A nanobody against a yippee-like protein from flowering plants

The target was Protein yippee-like from Mesangiospermae, possibly a single domain of it: MGRLFVITLEGSFYSCKYCKTHLALSKNTVSKTFHCRHGKAYLFDKVVNVTVGEKEERLMITGLHTVVDIFCVGCGSLVGWKYEAAHEESQKYKEGKFILERFKVLGPNGSNYMSSQEPQVGGSDADDA

The starting binder was this nanobody: QVQLVESGGGSVQAGGSLRLSCAASGRTPSIDRVAWFRQAPGKERENVAVIDWEIQEPYYAESVKGRFTISRDNAKNTVYLQMNSLKPEDTAVYYCAAQLNLREGNGNPPRKLYWGQGTQVTVSS

Computed backbone of the complex, before any changes:
């Protein structure tokens, strides 16, 4: 029964590292300069096949945000977060958008992420607690 | 239980300086990320500055860039906010807030946000 409720993406997409469930089209990438604890995080305007956790306030490097964690529907793995609110006006462009932690997902064609090979630049801002 | 204690608030004339401190006590793993917030009467609480132990550049609100400096003293487990060129618009209660990275059971740090009780800053013209 499970896969009958899972959206299948066509083209270039990111998928869950564990169960390969499709998560986001590459064309829906808004920014690749975000960060999480394990390295790069990518901002998307649309992510599919996730469930959301409880709202919580989280102190990001650019200030206080209200977020929900997002979990792969296929395996329950934590794959990133969704911005519900940004408390600073300059950060409100993130509201309603999704972060996928690059370490938690496979890139197009199943490519793995090697965080030690990424630049150590802070990028635009976001980080999990 | 972590507790945050702010100090250094007070009254100064416009153009003056104050240095706020935020000290962590209790069960004290390293504080990994600290922010200063302020709330003026009748206004929403706003972020002023954020410092992280792993990310080199502190973050500052545009209204305070060039005037305020956030810094840390790891030996004292204390974060400071140096406030220079103060303006009447800086009058507010200042709060520090912290999130911890406790080396966690699975690399997932606690996400609980700890708040101090606030310290009043009043800048008169």
């Amino acid at each position: 029964m499970g896969r009958l409720f899972v959206i299948t993406l066509e083209g270039s997409f990111y998928s869950c590292k564990y169960c390969k469930t499709h998560l986001a089209l590459s064309k829906n990438t808004v920014s690749k300069t975000f960060h999480c604890r394990h390295g790069k995080a990518y901002l998307f305007d649309k992510v599919v096949n996730v469930t959301v956790g409880e709202k919580e306030e989280r102190l990001m490097i650019t200030g206080l945000h209200t977020v929900v964690d997002i979990f792969c529907v296929g395996c329950g793995s934590l794959v990133g977060w969704k911005y519900e609110a940004a408390h600073e006006e300059s950060q409100k462009y993130k509201e309603g958008k999704f972060i996928l932690e690059r370490f938690k997902v496979l890139g197009p064609n199943g490519s793995n992420y090697m965080s030690s090979q990424e630049p150590q630049v802070g990028g635009s801002d976001a980080d999990d607690a | 239980q972590v507790q945050l204690v702010e100090s250094g608030g007070g009254s100064v004339q416009a153009g003056g300086s104050l240095r706020l401190s935020c000290a962590a006590s209790g069960r004290t793993p390293s504080i990994d990320r600290v922010a200063w917030f302020r709330q003026a009467p009748g206004k929403e609480r706003e972020n002023v500055a954020v410092i992280d132990w792993e990310i080199q550049e502190p973050y500052y609100a545009e209204s305070v860039k060039g005037r305020f400096t956030i810094s840390r003293d790891n030996a004292k487990n204390t974060v400071y906010l140096q406030m220079n060129s103060l303006k009447p618009e800086d009058t507010a209660v200042y709060y520090c807030a912290a999130q911890l990275n406790l080396r966690e059971g699975n690399g997932n740090p606690p996400r609980k946000l700890y708040w101090g009780q606030g310290t009043q800053v009043t800048v008169s013209s």

The site centred on target residues Glu56 to Leu64, where strand residues, including Arg58 and Leu59, flanked a loop running from Met60 to Gly63. Target Arg37, Leu78, Glu88 and part of the C-terminal tail lay around it. All structures and outcomes here were model predictions, and none was checked by experiment.

Residues are numbered sequentially along each chain, without an antibody numbering scheme. Every mutation was in the nanobody, and each trial was compared with the parent, the best design up to that point.

Trial 1. Changing tyrosine 59 to arginine, alanine 97 to aspartate and leucine 113 to lysine was predicted to weaken binding greatly. In the parent, Tyr59 of CDR2 lay against target Ile61 and Thr62, while in CDR3 Leu113 rested on target Leu59 and Ala97 grazed it. The variant could not be placed reliably. Bringing charges to this largely nonpolar surface may have been costly, since burying a charge strips away its water.

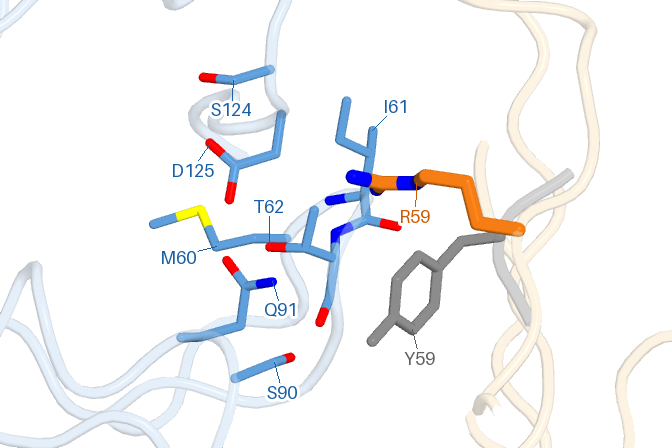
Tyrosine 59 to arginine, overlaid on the parent's pose near target Ile61 and Thr62, with the old side chain gray, the new one orange and target residues blue. Dashes in these pictures mark polar contacts in a single prediction; some don't hold up in repeat predictions, and the text doesn't count them.

Trial 2. Proline 109 to isoleucine with arginine 111 to glutamate, both in CDR3, ranked far lower. Pro109 had no stable contact, but Arg111 had formed salt bridges with target Glu56 and Asp69, despite lying near target Arg58. No dependable pose emerged. Glutamate would be expected to repel those acidic partners, although losing the proline could also have altered the loop.

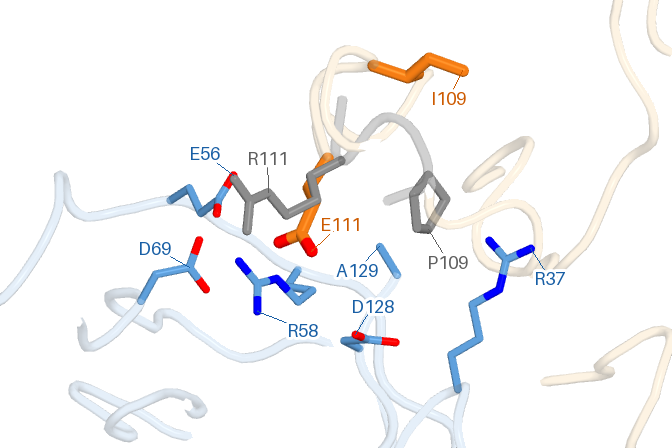
Arginine 111 to glutamate and proline 109 to isoleucine, overlaid on the parent's pose near target Glu56, Arg58 and Asp69.

Trial 3. Arginine 33 to lysine plus glutamine 99 to glycine underperformed in silico. Arg33 in CDR1 and Gln99 in CDR3 had each leaned on target Leu59 and hydrogen-bonded to its backbone. The variant's placement was uncertain. Lysine keeps a long, positive side chain whereas glycine has none, so the loss of Gln99 was the likelier cause.

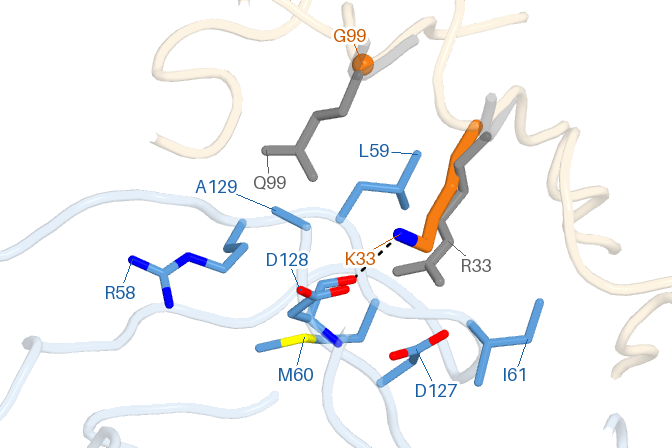
Arginine 33 to lysine and glutamine 99 to glycine beside target Arg58, Leu59 and Met60.

Trial 4. A variant combining arginine 33 to tyrosine, valine 50 to leucine and leucine 113 to tyrosine ranked far below the parent. Arg33 had stretched along target Leu59, Met60 and Ile61, with Val50 of CDR2 on target Ile61 and Leu113 on target Leu59. The model found no convincing arrangement, perhaps because the bulkier replacements crowded this patch.

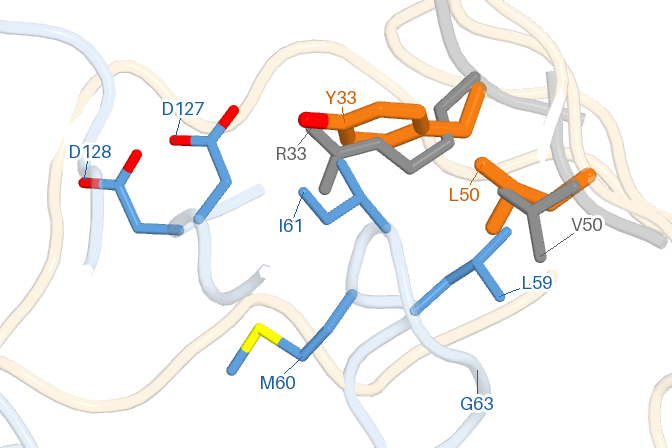
Arginine 33 to tyrosine and valine 50 to leucine, overlaid on the parent's pose near target Leu59, Met60 and Ile61.

Trial 5. With arginine 33 to asparagine and proline 109 to glutamate, predicted binding weakened sharply. The new contacts could not be established. Asparagine can form hydrogen bonds, but it probably lacked the reach to cover target Leu59 to Ile61 as Arg33 had. Pro109 had no steady partner to lose.

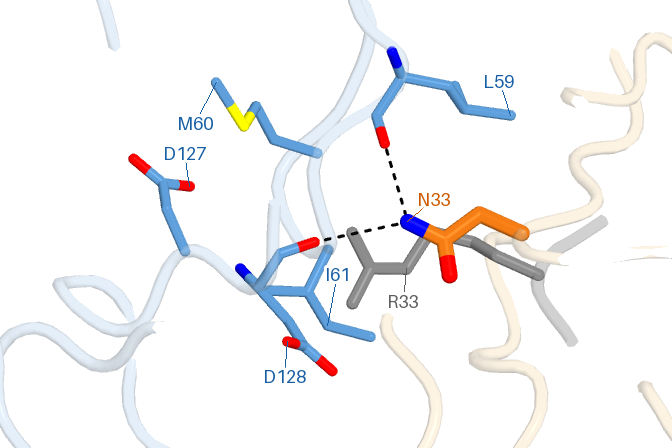
Arginine 33 to asparagine beside target Leu59, Met60 and Ile61.

Trial 6. Tyrosine 59 to threonine and leucine 113 to tyrosine together underperformed badly in silico. The pair removed a ring from target Ile61 and Thr62 and introduced one where Leu113 had met target Leu59. Lost coverage or added crowding might explain the result, but there was no trustworthy pose to distinguish them.

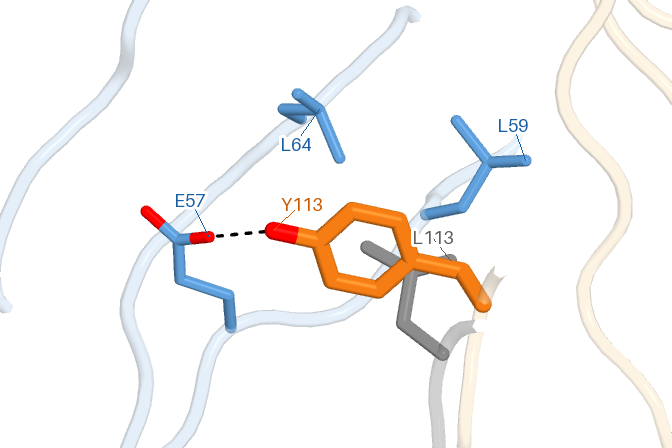
Leucine 113 to tyrosine near target Glu57, Leu59 and Leu64.

Trial 7. Isoleucine 55 to leucine with glycine 107 to lysine left the ranking about the same. In CDR2, Leu55 kept the contact with target Ile61 and also reached Gln120 and Val121 in the target's tail, to no evident benefit. Position 107 in CDR3 had no lasting contact either way. The starting design remained the parent.

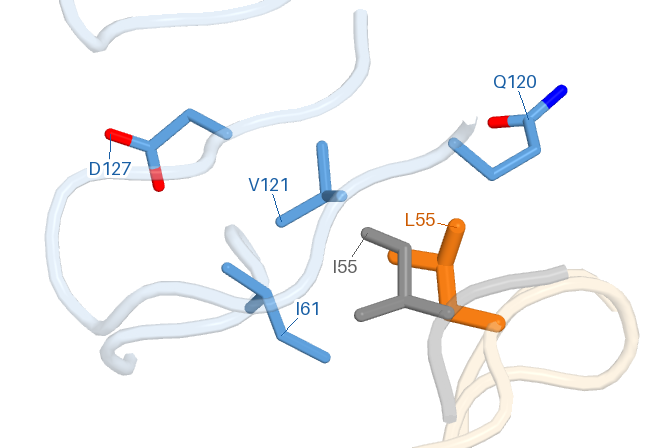
Isoleucine 55 to leucine beside target Ile61, Gln120 and Val121.

Trial 8. The combination of arginine 33 to asparagine, valine 50 to alanine and glutamate 104 to aspartate was predicted to weaken binding substantially. Glu104 in CDR3 had not engaged the target, but Arg33 and Val50 had both touched target Ile61. Shortening them may have left that residue poorly covered, though the complex was too uncertain to show it.

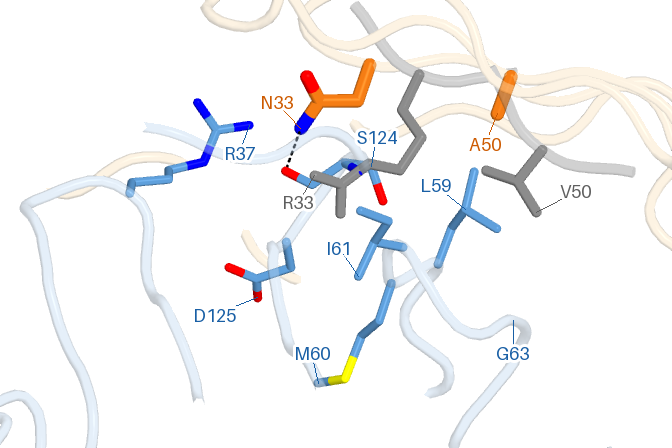
Arginine 33 to asparagine and valine 50 to alanine near target Leu59, Met60 and Ile61.

Trial 9. Arginine 33 to tyrosine, paired with proline 109 to glutamate, ranked much lower. No reliable binding mode was found. Of the two original residues, only Arg33 had held the target, and a rigid ring may have been unable to follow target Leu59 to Ile61 as its flexible chain did. An effect of Glu109 could not be excluded.

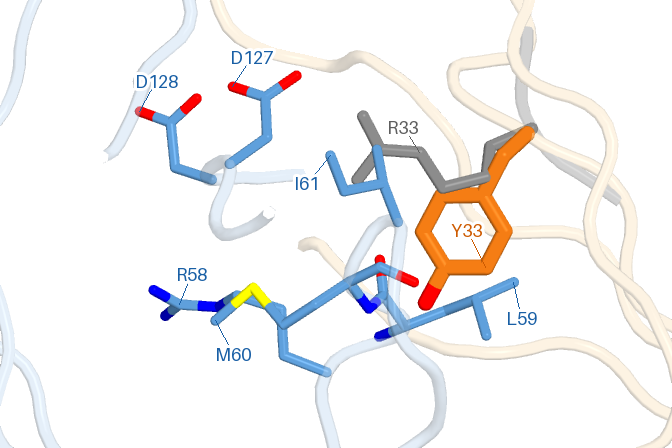
Arginine 33 to tyrosine, overlaid on the parent's pose near target Leu59, Met60 and Ile61.

Trial 10. Making arginine 33 to phenylalanine and tyrosine 59 to phenylalanine gave a design that underperformed by a wide margin in silico. Its pose was unresolved. Position 59 lost only a hydroxyl, whereas position 33 lost its charge, its flexibility and its means of hydrogen-bonding to target Leu59. Nonpolar character alone did not appear to be enough there.

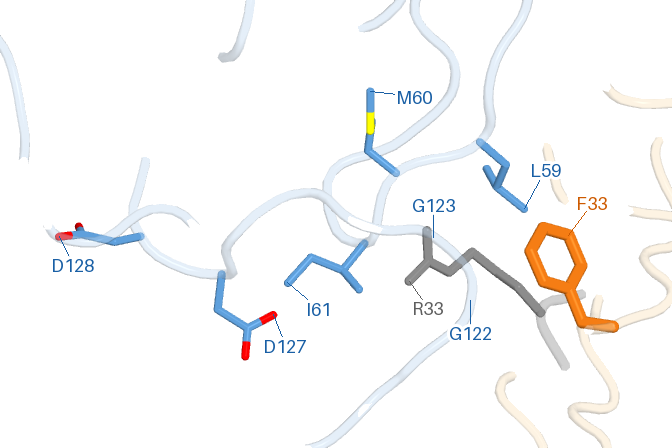
Arginine 33 to phenylalanine beside target Leu59, Met60 and Ile61.

Trial 11. Valine 50 to isoleucine with tyrosine 59 to histidine was predicted to strengthen binding. Ile50 stayed on target Ile61 and extended to target Leu59, while His59 kept target Ile61 but gave up Thr62. The pose shifted, and framework Asn47 stopped resting against target Glu88. The smaller ring and larger aliphatic group may have fitted better together, though neither could be credited alone. This design became the parent.

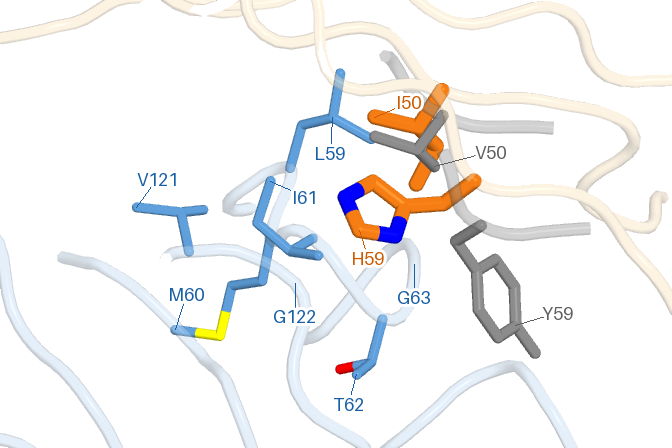
Valine 50 to isoleucine and tyrosine 59 to histidine near target Leu59, Ile61 and Thr62.

Trial 12. Arginine 33 to lysine, alanine 35 to aspartate and isoleucine 50 to tryptophan ranked far lower as a set. All three original residues had contacted target Leu59, and Arg33 in this parent also formed a salt bridge with target Asp128. The variant had no credible placement. A carboxylate in CDR1 against that leucine, or a large indole beside it, could plausibly have spoiled the fit.

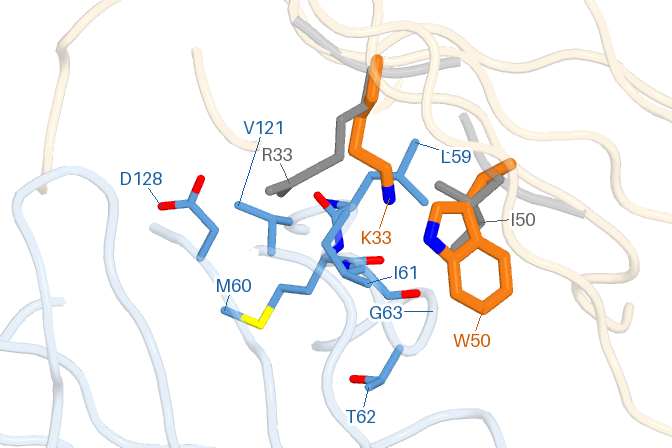
Arginine 33 to lysine and isoleucine 50 to tryptophan, overlaid on the parent's pose near target Leu59, Ile61 and Asp128.

Trial 13. Arginine 33 to lysine with proline 109 to leucine performed on a par with the parent in silico. Lys33 lost the hydrogen bond to target Leu59 and the salt bridge to target Asp128, yet lay along target Leu59, Met60 and Ile61. Leu109 only brushed target Arg37. This suggested that a long, flexible, positive side chain mattered more at position 33 than those particular bonds. Neither mutation was kept.

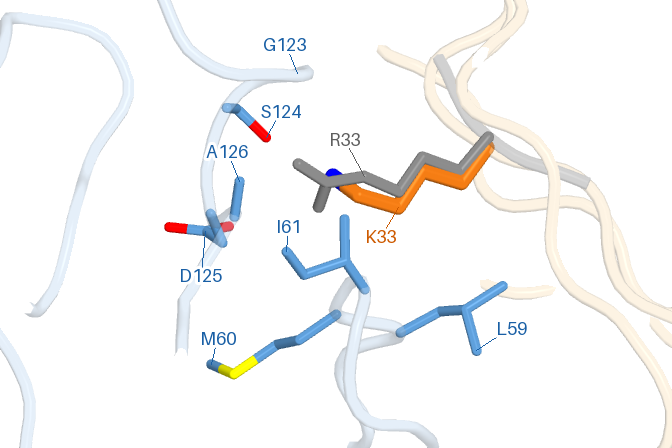
Arginine 33 to lysine with target Leu59, Met60 and Ile61.

Trial 14. Isoleucine 55 to aspartate, glutamate 57 to lysine and histidine 59 to tyrosine, all in CDR2, left predicted binding essentially unchanged. Asp55 lost the contact with target Val121, position 57 stayed clear of the target, and Tyr59 sat on target Ile61 as histidine had. The tail contact seemed dispensable and either ring acceptable. The parent was retained.

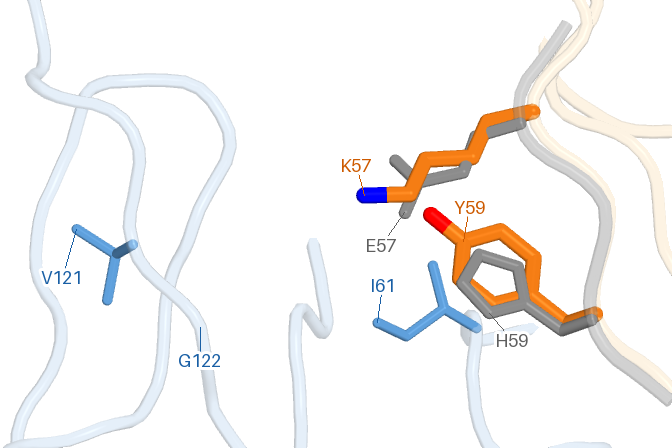
Histidine 59 to tyrosine and glutamate 57 to lysine near target Ile61 and Val121.

Trial 15. Isoleucine 50 to valine, a reversion, together with asparagine 101 to isoleucine outperformed the parent in silico. Val50 kept target Ile61 but let go of Leu59, and position 101 in CDR3 lost its faint touch on target Arg37. Elsewhere, nanobody Asp52 gained a salt bridge with target Arg37 and Asn47 settled back against target Glu88, although Arg33 now lay near the like charge of target Arg37. Any benefit therefore seemed indirect. Both mutations were carried forward.

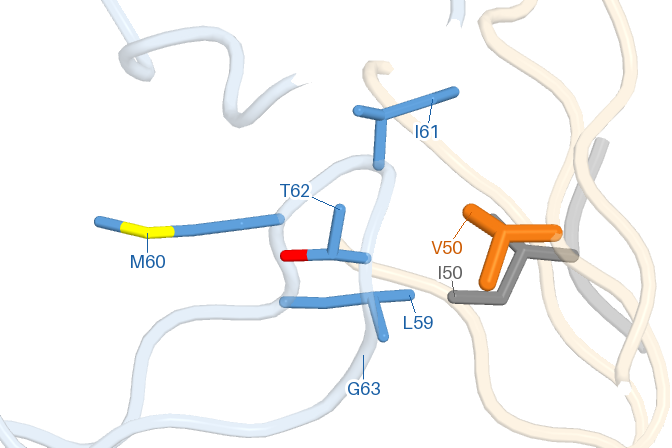
Isoleucine 50 to valine beside target Leu59 and Ile61.

Trial 16. Valine 34 to phenylalanine, aspartate 52 to tryptophan and glutamine 99 to lysine were jointly predicted to weaken binding severely. Val34 in CDR1 had only skimmed target Leu59, but Asp52 in CDR2 had paired with target Arg37, and Gln99 had lain on target Arg58 and Leu59 while bonding to the latter's backbone. The new geometry was unclear. Lysine may have been repelled by target Arg58, and the large rings may not have fitted.

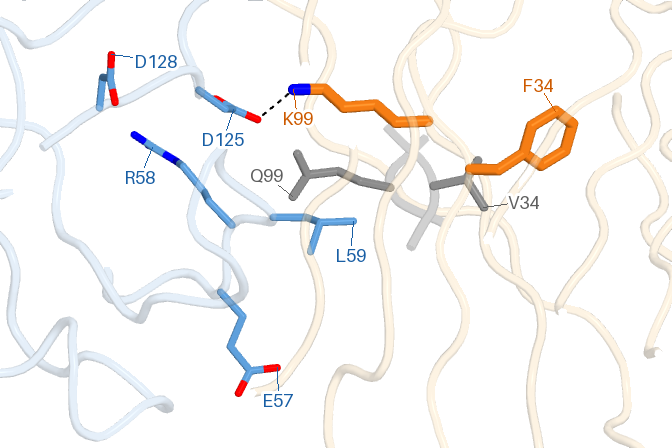
Glutamine 99 to lysine and valine 34 to phenylalanine near target Arg58 and Leu59.

Trial 17. Arginine 33 to lysine, isoleucine 55 to arginine and proline 110 to arginine ranked higher than the parent. Lys33 gave up the hydrogen bond to target Leu59, but added Ile61 to its contacts with target Leu59 and Met60 and was no longer close to target Arg37. Position 55 traded target Gln120 for a glancing touch on Val121, and position 110 in CDR3 still had no steady partner. The pose shifted, breaking nanobody Asp52's salt bridge with target Arg37 and Asn108's hydrogen bond with target Asp69. Reduced repulsion may have helped, but the contacts did not fully explain the gain. All three mutations were kept.

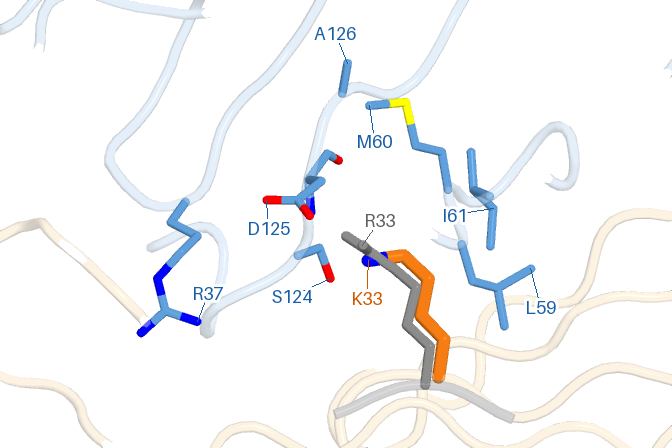
Arginine 33 to lysine near target Arg37, Leu59, Met60 and Ile61.

The design from trial 17 was the best overall and ranked far above the start, with a confidently predicted interface. It differed from the start at Lys33, Arg55, His59, Ile101 and Arg110: QVQLVESGGGSVQAGGSLRLSCAASGRTPSIDKVAWFRQAPGKERENVAVIDWERQEPHYAESVKGRFTISRDNAKNTVYLQMNSLKPEDTAVYYCAAQLILREGNGNPRRKLYWGQGTQVTVSS

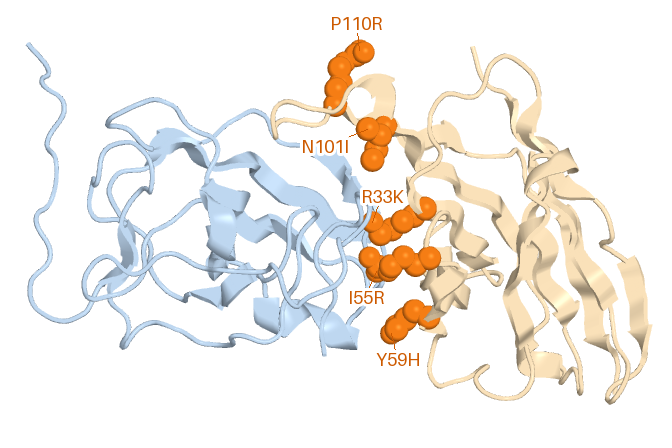
The final complex, with the target pale blue, the nanobody pale orange and the side chains that differ from the start as orange spheres.

The predictions favored close coverage of target Leu59 and Ile61. Around target Leu59, that meant a small Ala35, nonpolar Phe37 and Leu113, and a neutral Gln99 hydrogen-bonding to the backbone. Target Ile61 suited valine or isoleucine at nanobody position 50 and a ring at 59, where histidine finally bonded to the Ile61 backbone. Position 33 favored lysine or arginine lying along target Leu59 to Ile61. At the margins, nanobody Asn47 held target Glu88, and Arg111 lay against target Arg58 despite their like charges, while contacts with the target's tail appeared optional.

The predictions disfavored designs with a short or aromatic residue at 33, a replacement for Gln99, an acid at 111, or new charge or bulk at 35 and 113 against target Leu59. Because mutations always came in groups, these preferences were inferred from patterns across the trials.